# Mutating a nanobody against a cyclodeaminase/cyclohydrolase domain protein

Target, a cyclodeaminase/cyclohydrolase domain-containing protein from Petrotogaceae: MYKNMSFKEILNEISSTDPAPAGGTVTALVGALASALGYMVANYTISNGNDKDYENTLEVALENLIDIKEKLMEYAEESSKYVERIENIKEGEDKDKSLTAAAVFSFNIAKTCYSILKNCFTIYKYGNPVLKPEAKITCYLAWAALNSAIISVEANLEKINKTEEKENLLNDTIEFKNEADSLLKELKEEIKN

Starting nanobody: QVQLVESGGGLVQPGGSLRLSCVASGFTISDYMMNWFRQAPGKEREFVAGVRSKTGNTYYADSVKGRFTVSRDDAKNTVYLQMNSLKPEDTGVYYCKRLERRSGYTLWGQGTQVTVSS

The predicted pose of the binder on its target:
């Protein structure tokens, strides 16, 4: 279980020739790091903040970001199980069902990383100005994790035979990616200034 | 032993009310952030409401503001969630959570089911 391993041990496992941990685990861990950093910005701001008008908004962001970190740590563990299932498929088993489940799982990671981006507006705008660099780093890491999760969705879906469900998931992914791109564009304008 | 036990869930009609309780054991709730989260079937867990350590100031997700009230009874070491004007969208398992803000460590209860339907 990665939560009980040293960071060095996790990196060594990722570097190995084993099929897992792989890209999904790395994606979830990057998202967890982003969310932990965003949490720190909110936590520091509230602990040292003087503007009571934004405390509810920052408290909600703080609670969201710590919960997202916990979810992404759980997803990091779960991701390896999807890889193992696909690697160990026996003849006669429905490979498309396992690939579809992996694609949906990766899509859930992407949506969770999108939630980090939404909280980035709050921590950048209302966070302590000393920590604006940390808010920016949170945003870029969450964006990287989101896009990496989308790569995993597309890679799993590409391997599936034609189905109506596959086409629906592809369309949902395109719509989500467009929505995420629009959000990042707004964030970059806010952060640049 | 350190734990959180939720109760008070059930089946209620739209527009109805429920009061959830979260009894804490093994620690003093006023020393921590005490929060309610919920998870609807097929959806991600989401923050609902919370009460700040020490001060007891409350904070709410936008979706429940004006309908839900969180409170803390230090004498009973219990957190409450009063849920009014319930909607089908409020259906889910409601979890009590402790957050130690400085460390980021959390403790979760087992949850209590709330079902809002005709």
């Amino acid at each position: 279980m990665y939560k009980n391993m040293s960071f060095k041990e996790i990196l060594n496992e990722i570097s190995s020739t084993d099929p897992a941990p792989a890209g999904g685990t790395v994606t979830a861990l990057v998202g967890a790091l982003a969310s932990a950093l965003g949490y720190m910005v909110a936590n520091y701001t509230i602990s040292n903040g003087n503007d009571k008008d934004y405390e509810n908004t920052l408290e909600v962001a703080l609670e969201n970001l710590i919960d997202i970190k916990e979810k992404l740590m759980e997803y990091a563990e779960e991701s390896s199980k999807y890889v193992e299932r696909i690697e160990n498929i026996k003849e006669g088993e429905d490979k498309d069902k396992s690939l579809t489940a992996a694609a949906v799982f990766s899509f859930n990671i992407a949506k969770t990383c999108y939630s980090i981006l939404k909280n980035c507006f709050t921590i950048y705008k209302y966070g302590n100005p000393v920590l604006k660099p940390e808010a920016k780093i949170t945003c870029y890491l969450a964006w990287a994790a989101l896009n990496s999760a989308i790569i995993s969705v597309e890679a799993n879906l590409e391997k599936i035979n034609k189905t109506e469900e596959k086409e629906n998931l592809l369309n949902d992914t395109i719509e989500f990616k467009n929505e995420a791109d629009s959000l990042l564009k707004e964030l970059k304008e806010e952060i640049k200034n | 032993q350190v734990q959180l036990v939720e109760s008070g869930g059930g089946l209620v009609q739209p527009g109805g009310s429920l009061r959830l309780s979260c009894v804490a054991s093994g620690f003093t709730i006023s020393d921590y952030m005490m929060n309610w989260f919920r998870q609807a079937p097929g959806k991600e867990r989401e923050f609902v409401a919370g009460v700040r350590s020490k001060t007891g100031n409350t904070y709410y997700a936008d979706s429940v503001k004006g309908r839900f009230t969180v409170s803390r009874d230090d004498a009973k070491n219990t957190v409450y969630l009063q849920m009014n004007s319930l909607k089908p969208e409020d259906t889910g398992v409601y979890y009590c959570k402790r957050l130690e803000r400085r460390s980021g460590y959390t403790l979760w209860g087992q949850g209590t089911q709330v079902t809002v339907s005709s």

The target site is helical and acidic, with Glu55, Glu59, Glu63, Asp67 and Glu70 alongside Tyr39, Asn43, Val60, Ile66 and Lys71. The nanobody meets it with both CDR loops and framework. Numbering is sequential along each chain, rather than by an antibody scheme.

All structures and binding outcomes here are computed, not measured. Each step mutates the incumbent, the best nanobody so far.

## Step 1: N35G, Y59F, E100Q, R101N

Q: Would these mutations hurt binding?

A: Yes, badly, the prediction says, and no reliable pose emerges. CDR1's Asn35 loses the amide that hydrogen-bonds to target Glu63, and CDR3's Arg101 the charge that pairs with target Glu59. Either might matter, but neither is tested alone.

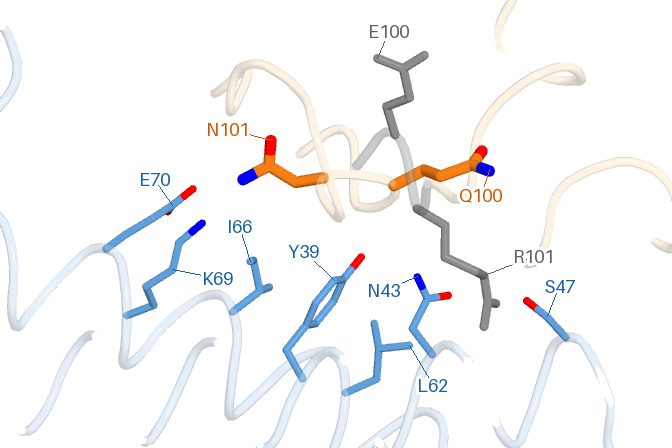
R101N and E100Q, overlaid on the earlier pose near target Tyr39 and Asn43, with old side chains gray, new ones orange and target residues blue. Here and below, any dashes link polar atoms that lie close in one sampled model; only those that persist from model to model count as bonds in the text.

## Step 2: E100D, R101V, S103T, G104P

Q: Is binding worse or better with these CDR3 mutations?

A: Far worse, as modelled, with no trustworthy pose. The incumbent's Gly104 grazes target Tyr39, Ile66 and Lys69. Proline restricts the backbone and could distort this loop, though the other mutations may contribute.

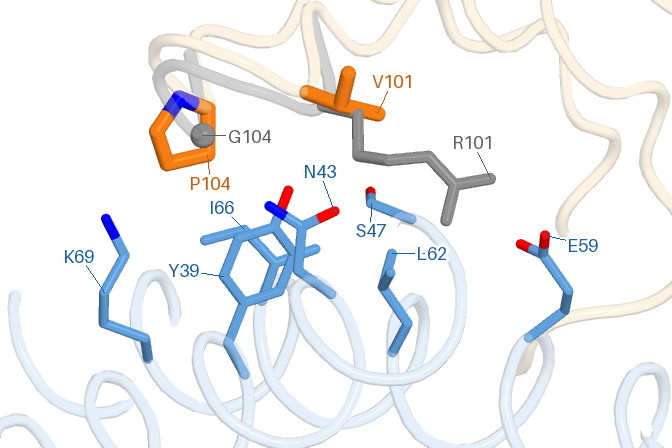
R101V and G104P near target Tyr39, Asn43 and Ile66.

## Step 3: M33Y, R101V, G104P, T106E

Q: How does this variant's affinity compare with the incumbent's?

A: It is predicted to fall far short, and its placement is uncertain. Among other changes, CDR3's Thr106, which hydrogen-bonds to target Glu70, becomes an acid that could repel that partner.

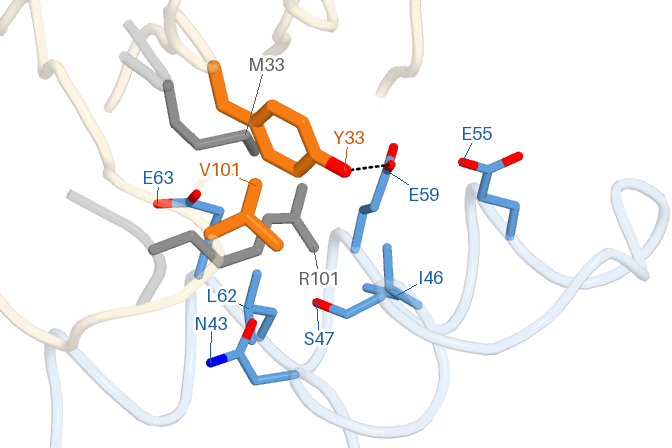
R101V and M33Y near target Asn43, Glu59 and Glu63.

## Step 4: R52K, E100T, R101W, G104S

Q: Would this set weaken the nanobody's hold?

A: Yes, a large loss is expected, without a dependable pose. CDR2's Arg52 forms salt bridges with target Glu55 and Glu59; lysine keeps the charge but changes the geometry. Added bulk at binder positions 101 and 104 is another possible cause.

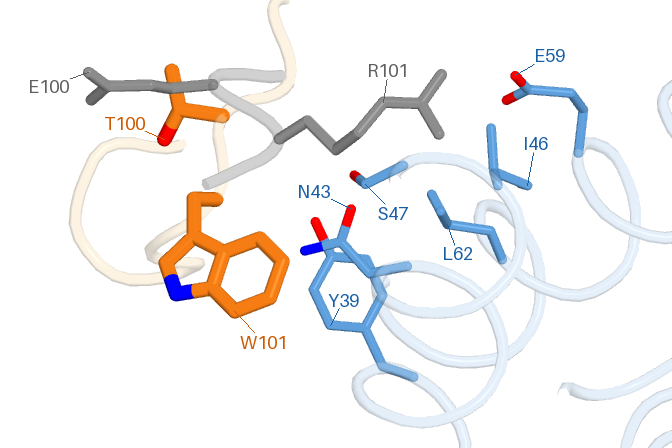
R101W and E100T, overlaid on the earlier pose near target Tyr39 and Asn43.

## Step 5: G104K

Q: Is binding worse or better with lysine here?

A: Far worse in the prediction, which no longer places the nanobody reliably. This mutation suffices alone, despite bringing positive charge to an acidic site. The loop probably needs glycine's smallness or flexibility beside target Tyr39 and Ile66.

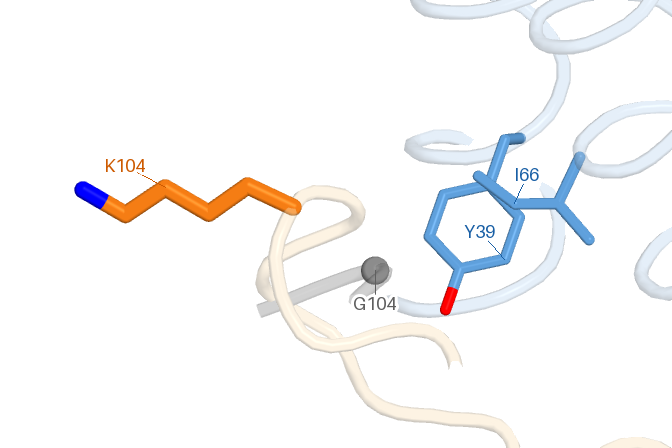
G104K, overlaid on the earlier pose near target Tyr39 and Ile66.

## Step 6: S53W, R101V

Q: How does this pair compare with the incumbent?

A: It outperforms it in predicted affinity and becomes the incumbent. In CDR2, Ser53 has no lasting contact, whereas Trp53 rests against target Ile46, a plausible hydrophobic gain. Val101 gives up arginine's contacts with target Glu59 and Leu62 but keeps the backbone hydrogen bonds to Tyr39 and Asn43.

The binder's Arg52 also lets go of target Glu55, and its Trp108 of Glu70. Neither mutation can be credited separately.

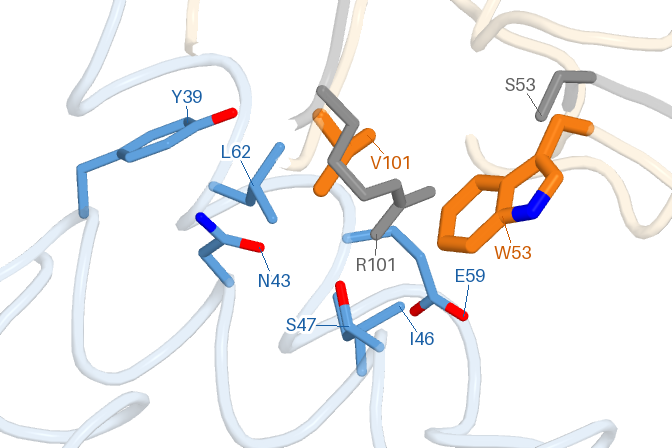
R101V and S53W near target Tyr39, Asn43 and Ile46.

## Step 7: T58V

Q: Would T58V hurt binding?

A: Yes, it is predicted to hurt. Either residue at this CDR2 position only brushes target Asn56. The binder's Thr106 loses its packing against target Glu70, but the local contacts offer no explanation.

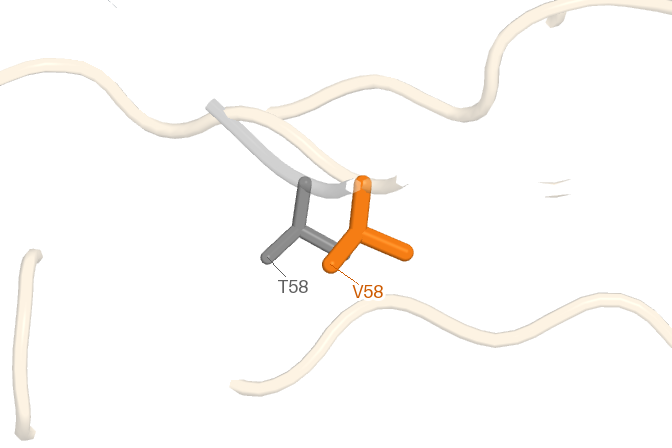
T58V, with no target residue near enough to draw.

## Step 8: S103T

Q: Is binding worse or better with S103T?

A: Neither; predicted binding is about the same, and the incumbent stays. Neither side chain at this CDR3 position holds on to the target, so the extra methyl probably matters little.

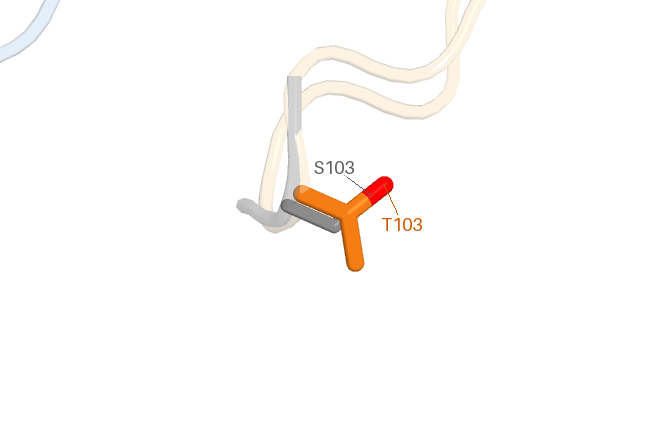
S103T, with no target residue in drawing range.

## Step 9: V101A

Q: How does the alanine variant compare with the incumbent?

A: It comes out ahead in modelled affinity and is carried forward. Ala101 loses valine's packing against target Asn43 but keeps the backbone hydrogen bonds to Tyr39 and Asn43, while the binder's Tyr59 gains packing against target Glu63. The backbone seems to do the essential work at position 101.

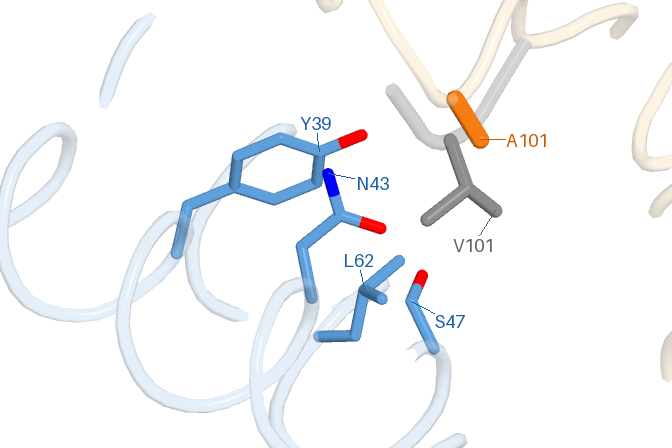
V101A near target Tyr39 and Asn43.

## Step 10: N57T, A101D, G104R, T106I

Q: Would these mutations harm binding?

A: Yes, severely, according to a prediction that finds no convincing pose. The binder again loses Gly104, and isoleucine cannot replace Thr106's side-chain hydrogen bond to target Glu70. Asp101 also brings negative charge toward an acidic surface. Their shares are unresolved.

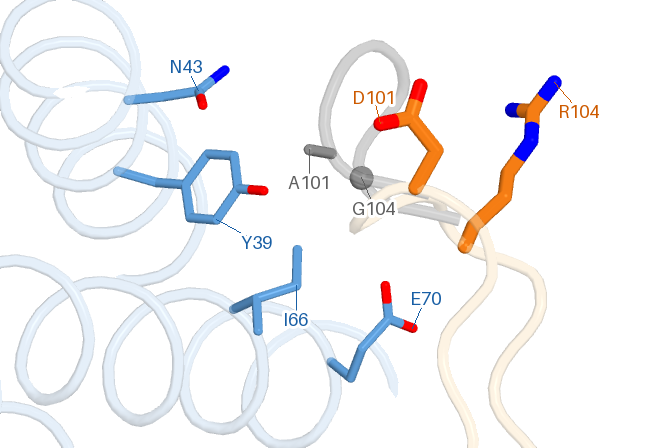
A101D and G104R near target Tyr39, Asn43, Ile66 and Glu70.

## Step 11: Y59I, K97I, L99W, R102F

Q: Is binding worse or better with this set?

A: Much worse, as computed, with the pose in doubt. Isoleucines remove both Tyr59's hydrogen bond and CDR3 Lys97's salt bridge to target Glu63, possibly stranding that acid. Tryptophan may also crowd target Ile66, where the binder's Leu99 sits.

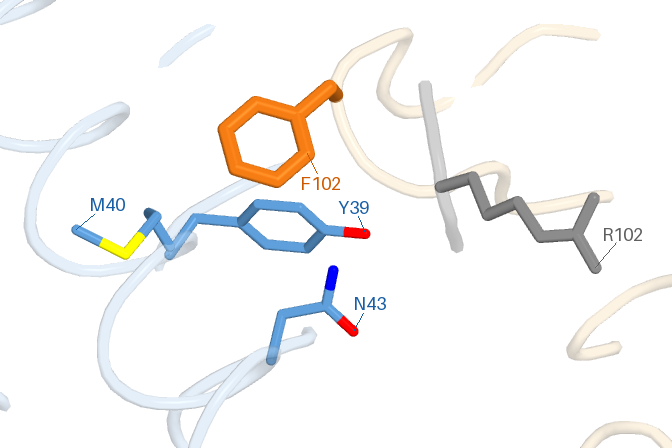
R102F, overlaid on the earlier pose near target Tyr39, Met40 and Asn43.

## Step 12: M33H, L99N

Q: How does this pair's affinity compare with the incumbent's?

A: It is predicted to be far lower. In CDR1, His33 skims target Glu59 and Glu63 just as methionine does. Asn99 trades leucine's hydrophobic contact with target Ile66 for a hydrogen bond to Glu63, and the binder's Lys97 switches its salt bridge from Glu63 to Glu70. That exchange looks costly, though two mutations are involved.

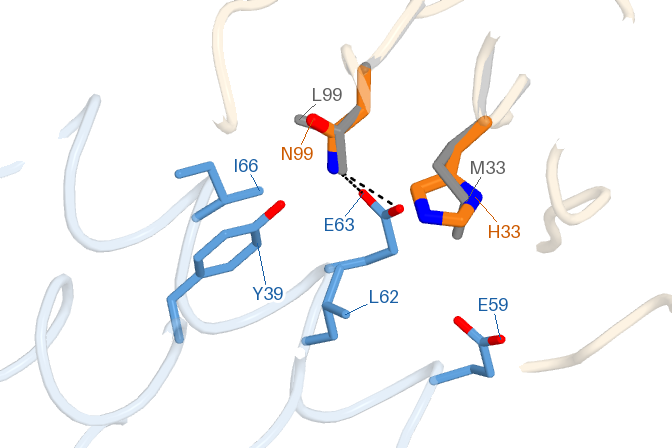
L99N and M33H near target Glu59, Glu63 and Ile66.

## Step 13: M33L, A101V, G104P, T106S

Q: Would this combination hurt binding?

A: Yes, a steep drop is predicted, with no settled pose. Binder Val101 is tolerated in step 6, and Ser106 keeps a hydroxyl that could reach target Glu70. Pro104 is the likeliest cause, although it is not isolated.

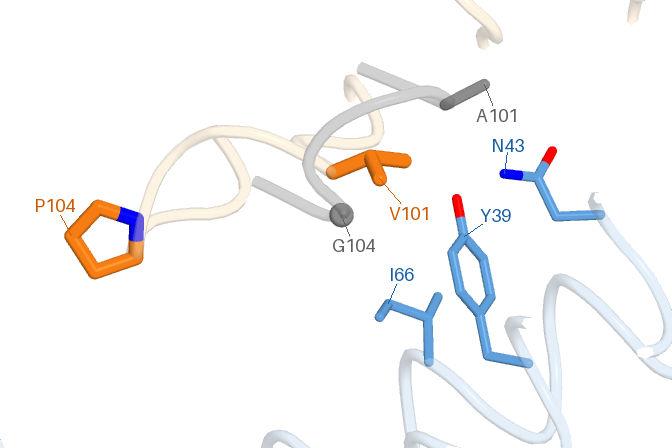
A101V and G104P, overlaid on the earlier pose near target Tyr39, Asn43 and Ile66.

## Step 14: M33H

Q: Is binding worse or better with M33H alone?

A: Neither; it is essentially unchanged in the model, so the incumbent remains. His33 gains a hydrogen bond to target Glu59 while the binder's Arg52 loses packing there, perhaps an even trade. This points to L99N as the problem in step 12.

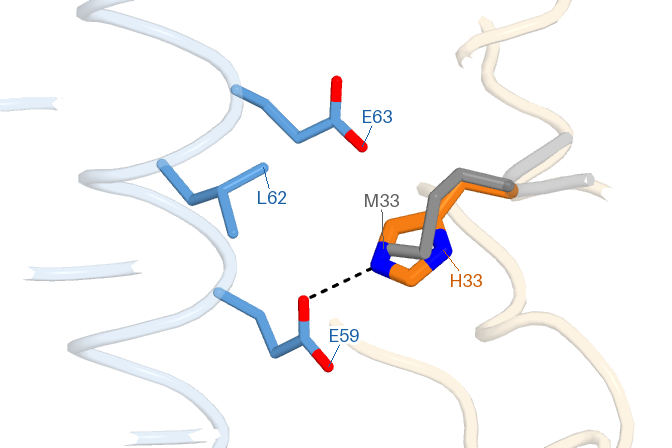
M33H near target Glu59, Leu62 and Glu63.

## Step 15: M33H, T58V, A101V, S103T

Q: How does this combination compare with the incumbent?

A: It surpasses it in predicted affinity, and all four mutations are kept. His33 now both hydrogen-bonds to and presses against target Glu59, while the binder's Arg52 again loses packing there. Val101 retains its backbone bonds, and Val58 and Thr103 add no contacts.

Earlier single-mutation comparisons find M33H and S103T neutral, T58V harmful, and alanine preferable to valine at 101. The gain apparently depends on context, and the contacts do not fully explain it.

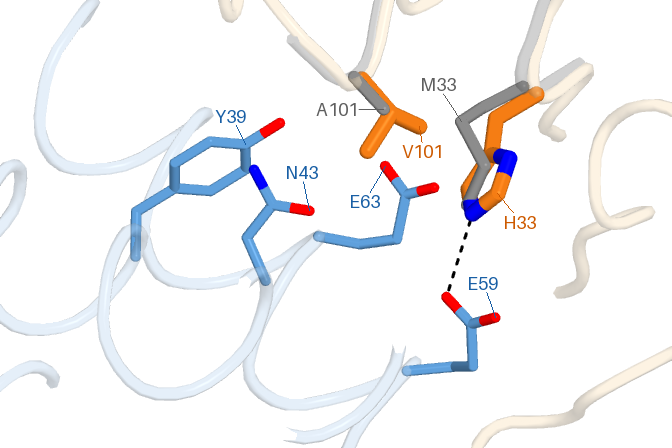
A101V and M33H near target Tyr39, Asn43, Glu59 and Glu63.

## Step 16: Y59N, L99I, G104D, T106N

Q: Would these mutations weaken binding?

A: Yes, greatly, in a prediction lacking a credible pose. The binder loses Tyr59's ring, which lies across target Asn56, Glu59 and Glu63, and gains an acid at the sensitive position 104, near target Glu70. Either could be responsible, as could the changes at 99 and 106.

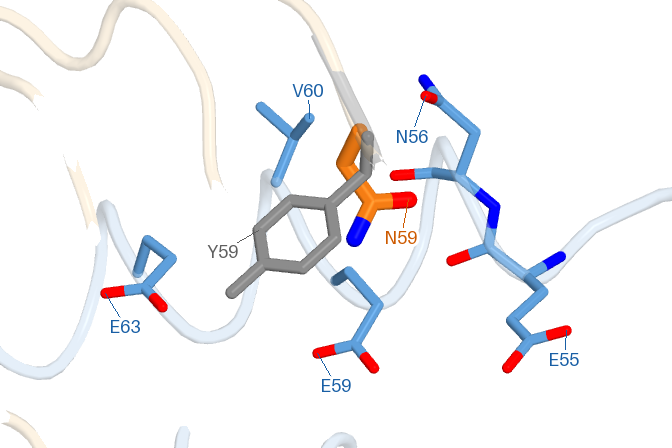
Y59N, overlaid on the earlier pose near target Asn56, Glu59 and Glu63.

## Step 17: R52A, Y59Q

Q: Is binding worse or better with this CDR2 pair?

A: Far worse, by prediction, and the pose is unreliable. Alanine cannot form Arg52's salt bridge with target Glu59, and glutamine lacks Tyr59's broad ring. At least one of these binder residues appears important.

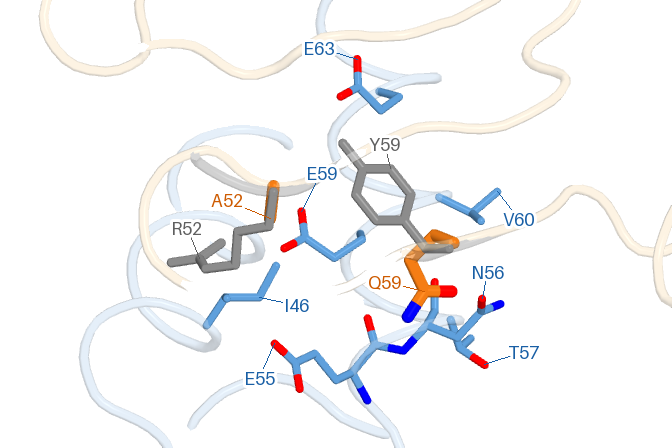
Y59Q and R52A, overlaid on the earlier pose near target Asn56, Glu59 and Glu63.

## The final design

The best design comes from step 15 and carries M33H, S53W, T58V, R101V and S103T. It has a confidently modelled interface and is predicted to bind far better than the start.

Final nanobody: QVQLVESGGGLVQPGGSLRLSCVASGFTISDYHMNWFRQAPGKEREFVAGVRWKTGNVYYADSVKGRFTVSRDDAKNTVYLQMNSLKPEDTGVYYCKRLEVRTGYTLWGQGTQVTVSS

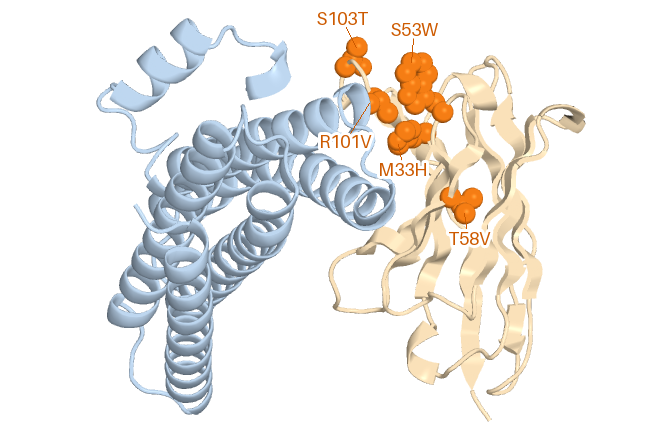
The final complex, with the target pale blue, the binder pale orange and side chains differing from the start as orange spheres.

## What the target wants

The predictions favor positive charges and hydrogen-bond donors facing the target's acids. Binder His33 and Arg52 meet Glu59; Asn35, Tyr59 and Lys97 meet Glu63; and Thr106 and Trp108 meet Glu70. In the framework, never mutated here, Arg45 pairs with target Asp67 and Glu70, Glu44 pairs with Lys71, and Phe47 covers Val60.

In CDR3, they favor leucine at 99 against target Ile66, glycine at 104, and alanine or valine at 101, whose backbone bonds to target Tyr39 and Asn43. Binder Trp53 arrives with an improvement, but its contact with target Ile46 is not a steady feature of the final model.

The clearest things to avoid are lysine at binder position 104 and asparagine at 99. Every other replacement of Gly104, and every change to Arg52, Tyr59 or Thr106, also accompanies a large predicted loss, though always alongside other mutations.